# Tracing substitutions in a nanobody against small nuclear ribonucleoprotein G

The target is small nuclear ribonucleoprotein G: MSKAHPPELKKFMDKKLSLKLNGGRHVQGILRGFDPFMNLVIDECVKMATSGQQNNIGMVVIRGNSIIMLEALERV

The starting nanobody, numbered sequentially rather than by an antibody scheme: EVQLVESGGGVVQPGGSLRLSCAASGFTFSSYAMSWVRQAPGKGPEWVSSILGKEGYTMYADSVKGRFTISRDNSKNTLYLQMNSLRPEDTALYYCAKDGDLDSGKERSSQGTLVTVSS

Modelled complex:
């Protein structure tokens, strides 16, 4: 899954996303906002550990240049 | 211990203005993005605005763009939200949120400040 461009992000608003980030990190959460540089505001963010452990992070701003892959977990 | 204390809410007529403040302590304020979130009665939380750390880059929900301005004063560990041209649909409990720590998984806690916009 390649990175999405800003126009495509509009269709993901208020949808649950799965994000693969640099450093092997994976998070899931609800897209609440974005900008032209792919900085994302993710609500109800959960960090998915390789052990299967899930850590509730709350609201987080994800910098666009840390995103390796973005995938919707709901129909858009 | 992370503490966030909001103030500045109140009752205002449509078209009015309010400035909210969020006093922060217990963490290195300048190192974290900060956000404003609001929750109207009977609804879920709605993200309003965020300001990123050192560069001060700002983001706004479409519903508030052009009316609200987020800012921070890192020397005072304080986050602000200037709200202009207020509408009845802006009525909500407003609270600030420290950006989550992706490496530790920490949740925020705060009471919020109530904004009521009615004629």
């Amino acid at each position: 899954m390649s990175k999405a461009h800003p126009p495509e992000l509009k269709k993901f608003m208020d949808k649950k996303l799965s994000l693969k980030l640099n450093g092997g990190r994976h998070v899931q959460g609800i897209l609440r906002g974005f900008d032209p540089f792919m900085n994302l505001v993710i609500d109800e963010c959960v960090k998915m550990a390789t052990s299967g452990q899930q850590n509730n992070i709350g609201m987080v701003v994800i910098r666009g240049n840390s995103i390796i892959m973005l995938e919707a977990l709901e129909r858009v | 211990e992370v503490q966030l204390v909001e103030s500045g809410g109140g009752v205002v007529q449509p078209g009015g203005s309010l400035r909210l403040s969020c006093a922060a302590s217990g963490f290195t304020f300048s190192s974290y993005a900060m956000s404003w979130v609001r929750q109207a009665p009977g609804k879920g939380p709605e993200w309003v605005s965020s300001i990123l750390g050192k560069e001060g880059y700002t983001m706004y929900a479409d519903s508030v763009k052009g009316r609200f301005t987020i800012s921070r004063d890192n020397s005072k560990n304080t986050l602000y939200l200037q709200m202009n041209s207020l509408r009845p649909e802006d009525t909500a409990l407003y609270y600030c949120a420290k950006d989550g720590d992706l490496d530790s998984g920490k949740e925020r806690s705060s009471q919020g400040t109530l904004v009521t916009v009615s004629s």

Every structure and binding effect described here is computed, not measured.

## Mutant 1: K106Y

Put simply, K106Y is predicted to make this binder stick to the target more tightly. Binder Lys106 only grazes target Asn56, whereas Tyr106 rests against target strand residues Gly58 and Met59 and forms a backbone hydrogen bond with Ile57. A flat ring probably covers this uncharged patch better than a flexible, charged chain. Binder Tyr57 loses its hold on target Asp35, but the mutant still becomes the reference, the best design so far.

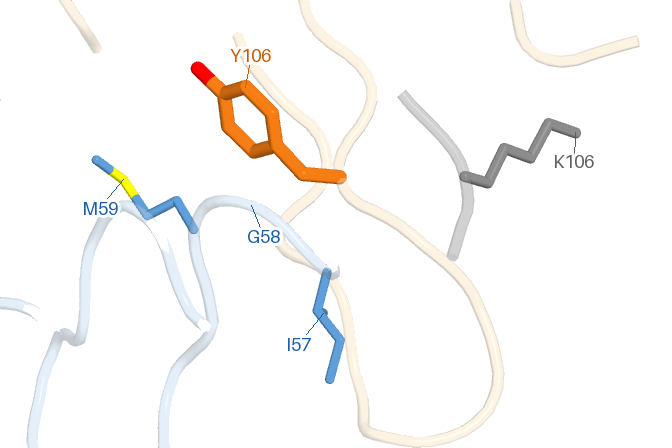
K106Y beside target Ile57, Gly58 and Met59, with the old binder laid onto the new pose, the old side chain gray, the new one orange and target residues blue. Each close-up shows one of several predicted models, with close polar atoms joined by dashes; the text goes by what most predictions agree on, which may be fewer bonds.

## Mutant 2: L52F, M59H and D99I

The binder with L52F, M59H and D99I is expected to bind more avidly than the reference. Binder Leu52 touches target Val61 and Arg63; Phe52 instead covers Gly33, Phe34, Asn39 and Val41. Binder His59 keeps methionine's contact with target Phe34 but exchanges Asp35, Val41 and Val61 for Met13, Arg32 and Gly33.

Where Asp99 hardly engages, Ile99 nestles against target Val41, Met59 and Val60, a nonpolar surface that should suit its branched hydrocarbon. This mutant cannot apportion the credit, and all three substitutions carry forward.

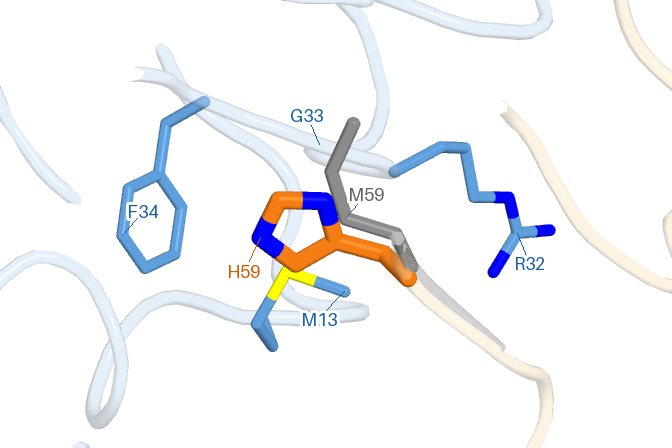
M59H beside target Met13, Arg32, Gly33 and Phe34, with the old binder laid onto the new pose.

## Mutant 3: G100Y and D101T

The G100Y and D101T pair seems to hurt predicted binding badly. Binder Tyr100 keeps glycine's backbone hydrogen bond to target Val61, but its ring finds no partner. Thr101, like the aspartate, only skims target Val60 and Val61. Contacts elsewhere are both gained and lost, leaving the large drop unexplained. The reference stands.

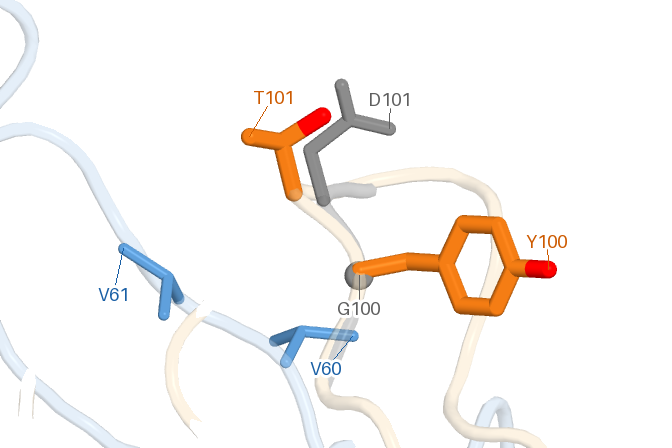
G100Y and D101T beside target Val60 and Val61.

## Mutant 4: A33W

In short, A33W makes the modelled binder stick far less tightly. Binder Ala33 scarcely reaches target Val61, while Trp33 spreads over Gly33, Phe34, Val41 and Val61. Meanwhile binder Phe52 loses target Gly33 and Phe34, suggesting that the two rings compete for one surface. A new contact can cost a neighbor its place, and Ala33 stays.

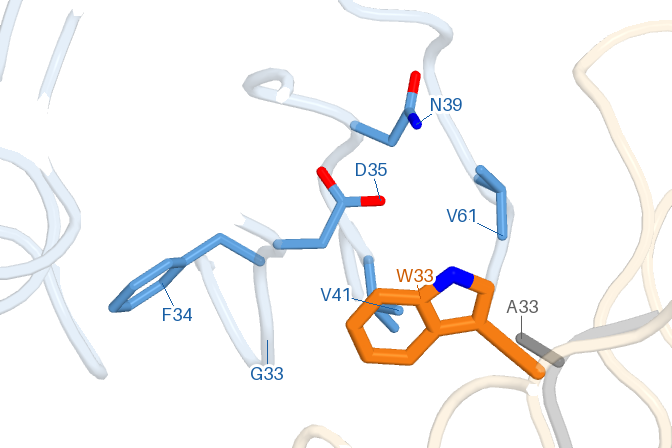
A33W beside target Gly33, Phe34, Asp35, Asn39, Val41 and Val61.

## Mutant 5: I99D and Y106D

With I99D and Y106D, the binder is predicted to bind far less avidly than the reference. Binder Asp99 keeps target Met59 but loses Val41 and Val60. Asp106 retains tyrosine's contacts with target Gly58 and Met59 and even adds hydrogen bonds to the target backbone. These probably cannot repay the cost of stripping water from carboxylates beside nonpolar residues. Neither substitution is kept.

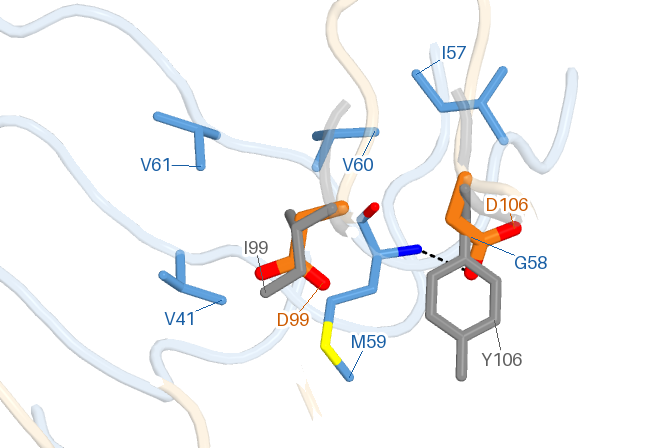
I99D and Y106D beside target Val41 and Ile57 through Val61.

## Mutant 6: F52W and D101S

Together, F52W and D101S appear to do great harm to computed binding. Binder Trp52 keeps target Gly33, Phe34 and Val41, gives up Asn39 and gains a hydrogen bond to Asp35. Binder position 101 remains marginal. The larger ring may fit less comfortably, though the pair prevents a firm attribution. The reference is unchanged.

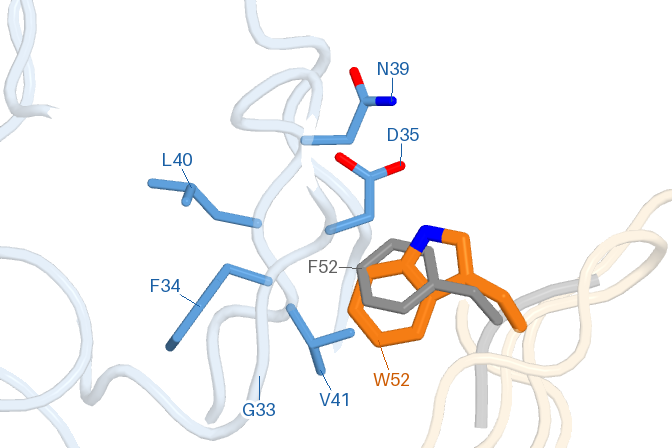
F52W beside target Gly33 through Asp35 and Asn39 through Val41.

## Mutant 7: A33L and F52I

Simply stated, A33L and F52I are predicted to loosen the binder's grip greatly. Binder Leu33 meets target Val61 more fully than alanine does, while Ile52 trades target Asn39 for Asp35 and keeps Gly33, Phe34 and Val41. A branched chain may cover these strands less well than a flat ring, or Leu33 may crowd it. Both are dropped.

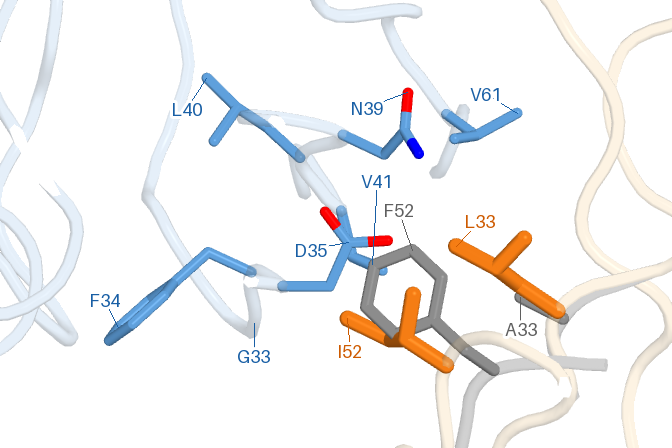
F52I and A33L beside target Gly33 through Asp35, Asn39 through Val41, and Val61.

## Mutant 8: Y57F and G105A

The binder with Y57F and G105A is expected to bind about as avidly as the reference. Binder Phe57 lies against target Asp35 and Pro36 just as tyrosine does, suggesting that the hydroxyl adds little here. Binder Gly105 brushes target Ile57, Met59 and Val60, whereas Ala105 has no lasting contact. With no clear gain, the reference remains.

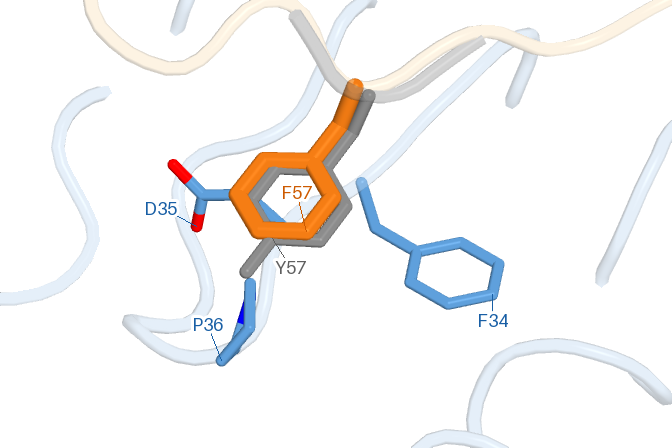
Y57F beside target Phe34, Asp35 and Pro36.

## Mutant 9: H59M, S104P and Y106R

The combination of H59M, S104P and Y106R seems to hurt predicted binding severely. No reliable bound arrangement emerges, so new contacts cannot be read. The binder gives up the His59 ring beside target Phe34 and the Tyr106 ring over target Gly58 and Met59. Ser104 has no stable target partner, but proline could distort its loop. None is adopted.

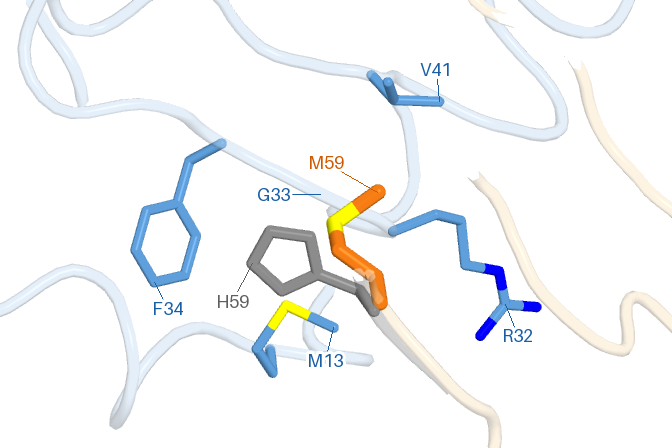
H59M beside target Met13, Arg32 through Phe34, and Val41, with the mutant laid onto the earlier design's pose.

## Mutant 10: H59M, D103F and Y106A

Put simply, H59M, D103F and Y106A make the modelled binder stick much less tightly. Binder Met59 touches target Gly33 and Val41, abandoning Met13, Arg32 and Phe34. Binder position 103 swaps a glancing contact with target Lys47 for one with Arg25. Ala106 still meets target Gly58 and Met59, but a methyl group offers much less surface than a ring. All three are discarded.

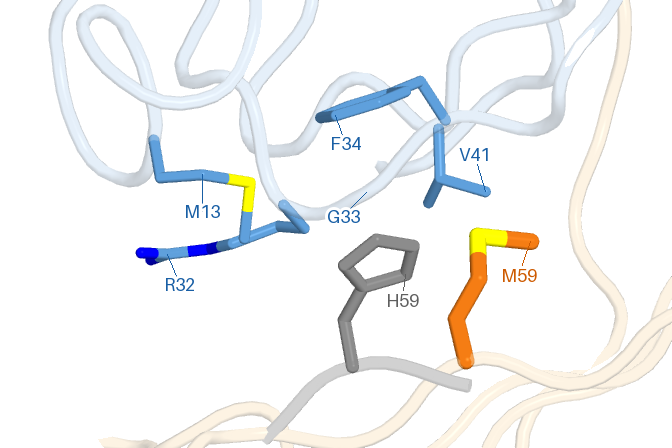
H59M beside target Met13, Arg32 through Phe34, and Val41.

## Mutant 11: G100R

The G100R binder should, by prediction, bind about as avidly as the reference. Binder Arg100 preserves glycine's backbone bond to target Val61, leans on Ile57 and Val60, and hydrogen bonds to the Ile57 backbone. Binder Asp103 gains salt bridges to target Arg25 and Lys47. However, Tyr106 leaves target Gly58 and Met59, so gains and losses may cancel. Gly100 is retained.

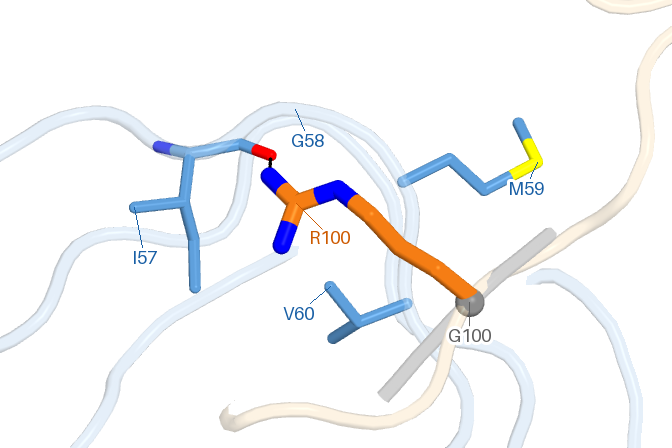
G100R beside target Ile57 through Val60.

## Mutant 12: I99D

The I99D substitution seems to hurt computed binding greatly. Of isoleucine's target partners, Val41, Met59 and Val60, aspartate keeps only Met59. Because the substitution comes alone, it isolates the value of binder Ile99, which probably shields a nonpolar patch where a charge is poorly accommodated. Isoleucine stays.

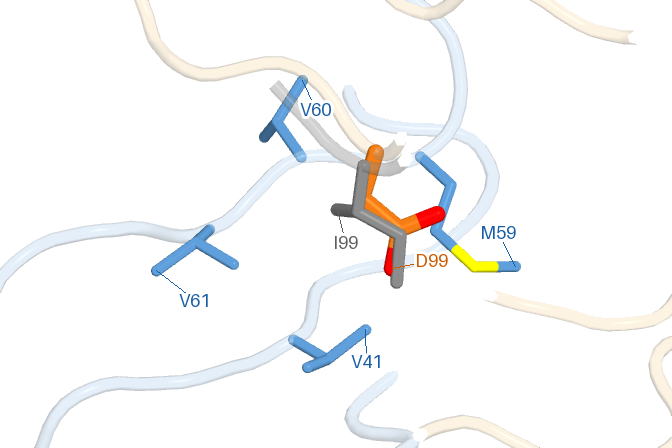
I99D beside target Val41 and Met59 through Val61.

## Mutant 13: S50D and D101T

In plain terms, S50D and D101T are predicted to make the binder stick more tightly. Binder Ser50 hydrogen bonds to the backbone of target Arg32; Asp50 loses that bond and touches Val41. Position 101 still only skims target Val60 and Val61, while binder Phe52 gains Val61.

Aspartate against valine is no obvious match, and no salt bridge to Arg32 appears, so the contacts explain the gain poorly. Both substitutions enter the new reference, with neither individually credited.

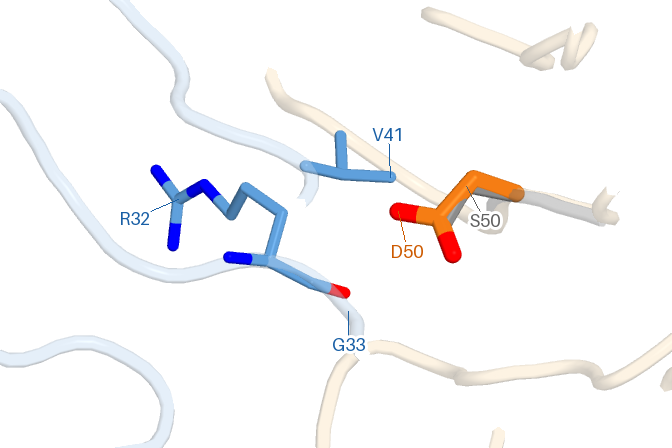
S50D beside target Arg32, Gly33 and Val41.

## Mutant 14: I99D

With I99D, this binder is expected to bind far less avidly than the updated reference. Binder position 99 leaves target Val41, Met59 and Val60 for Val61 alone, and binder Phe52 loses Val61. A similar penalty in two backgrounds strengthens the case for a nonpolar side chain here, and Ile99 remains.

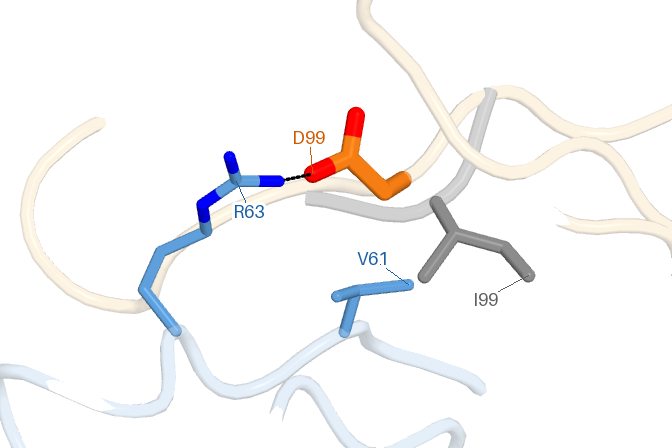
I99D beside target Val61 and Arg63, with the old binder laid onto the new pose.

## Mutant 15: H59M and T101F

Pairing H59M with T101F appears very damaging to predicted binding. Binder Met59 keeps histidine's partners and adds target Arg32, while Phe101 reaches target Val61 and Arg63. Yet binder Gly100 loses its backbone bond to target Met59, Ser35 loses that same residue, and Tyr106 loses Gly58. The new ring may pull its loop out of position, though H59M could contribute. Neither carries forward.

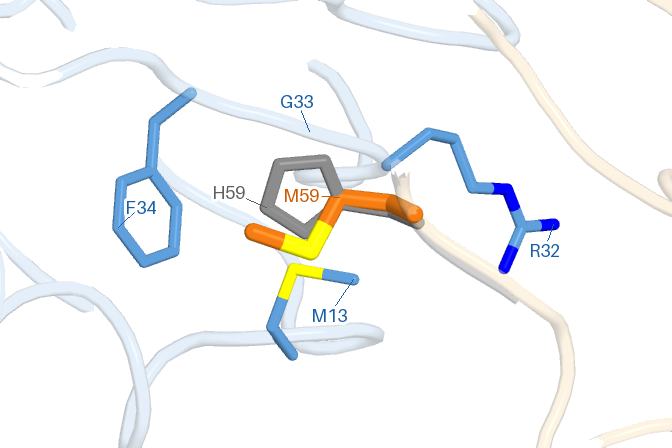
H59M beside target Met13 and Arg32 through Phe34.

## Mutant 16: H59M and Y106A

In short, H59M and Y106A leave the modelled binder holding far less tightly. Binder Met59 matches histidine's contacts with target Met13, Gly33 and Phe34. Ala106 keeps target Met59 but loses Gly58, and binder Ser35 parts from target Met59. The contacts point toward the missing tyrosine ring without clearing H59M. The reference holds.

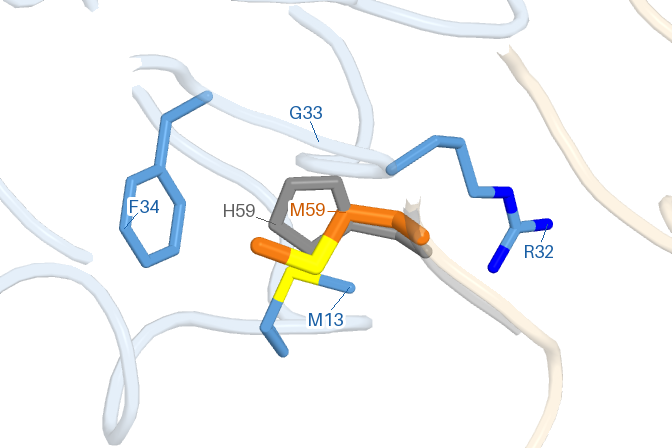
H59M beside target Met13 and Arg32 through Phe34.

## Mutant 17: S35R and Y106K

The binder with S35R and Y106K is predicted to bind much less avidly than the reference. Its placement is too uncertain to assign contacts. Binder Ser35 and Tyr106 both touch target Met59 in the reference, so two long, positive side chains plausibly crowd a nonpolar spot. Both are set aside.

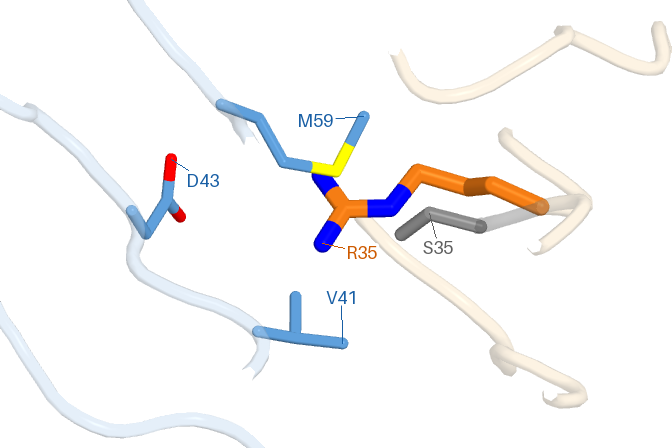
S35R beside target Val41, Asp43 and Met59.

## Mutant 18: A33W, F52L and L102E

Together, A33W, F52L and L102E seem to hurt computed binding sharply, and the binder shifts on the target. Trp33 spreads across target Asp35, Asn39, Leu40, Val41 and Val61, while Leu52 retains only Phe34 and Val41. Glu102 exchanges leucine's contact with target Ile62 for a salt bridge to Arg25 and a backbone bond to Val61. Binder Gly100 loses its bond to target Met59. The new contacts apparently cannot replace the old fit, and the reference stands.

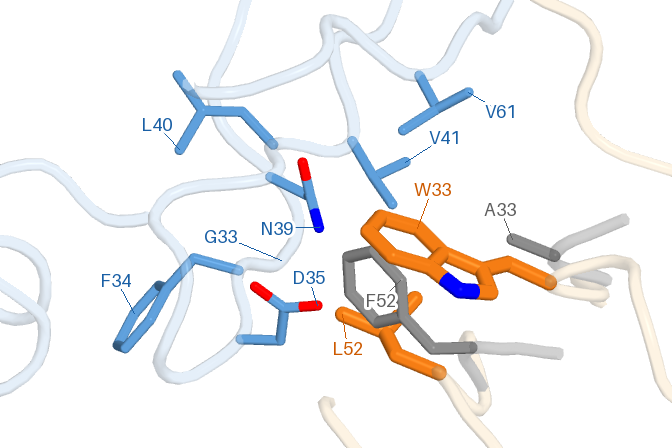
F52L and A33W beside target Gly33 through Asp35, Asn39 through Val41, and Val61.

## Mutant 19: I99P and G100F

Put simply, I99P and G100F are expected to make the binder stick far less tightly. Binder Pro99 trades target Val41 for Val61. Phe100 keeps glycine's backbone bonds to target Met59 and Val61 and adds Ile57, but binder Ser35 loses target Met59 and Tyr106 loses Gly58. Proline's rigidity or phenylalanine's bulk may disturb the loop. Neither is kept.

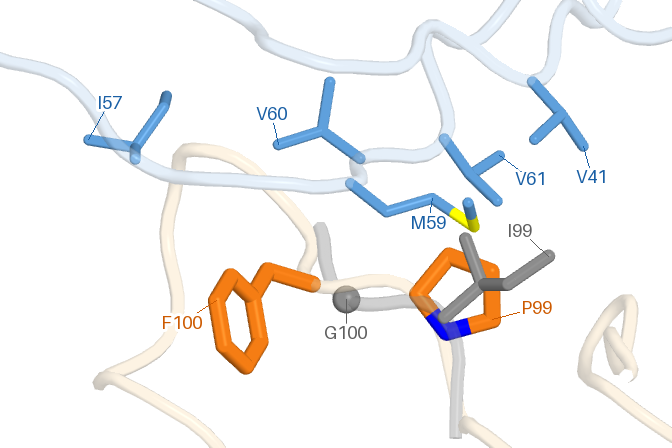
I99P and G100F beside target Val41, Ile57 and Met59 through Val61.

## The resulting design

The best design is mutant 13, carrying S50D, L52F, M59H, D99I, D101T and K106Y. It is predicted to bind far better than the starting nanobody, with a confidently modelled interface.

Its sequence is: EVQLVESGGGVVQPGGSLRLSCAASGFTFSSYAMSWVRQAPGKGPEWVSDIFGKEGYTHYADSVKGRFTISRDNSKNTLYLQMNSLRPEDTALYYCAKIGTLDSGYERSSQGTLVTVSS

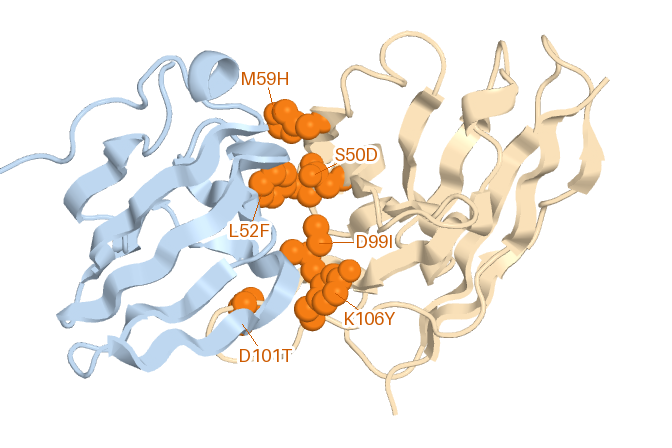
The final complex, with the target pale blue, the binder pale orange and side chains that differ from the start as orange spheres.

## What this target wants from a binder

The predictions favor nonpolar and aromatic coverage of the target's strands. The clearest evidence, from single substitutions, supports binder Ile99 against target Val41, Met59 and Val60, and binder Tyr106 over target Gly58 and Met59. Combined substitutions also support Phe52 against target Gly33, Phe34 and Val41, and His59 beside target Met13 and Phe34. Asp50 and Thr101 are favored as a pair, for unclear reasons.

Around this core, binder Gly100 hydrogen bonds to the target backbone, and arginine is tolerated there. Binder Ser35 and Trp47 flank target Met59, Leu102 meets target Ile62, and either tyrosine or phenylalanine at binder position 57 covers target Asp35 and Pro36.

The predictions disfavor aspartate at binder position 99 and tryptophan at 33, where a small residue seems to leave room for Phe52. With less certainty, they also disfavor charged or tiny residues at 106 and replacements for Phe52 or His59. Added contacts, even salt bridges, are not expected to strengthen binding if they displace the packing at this core.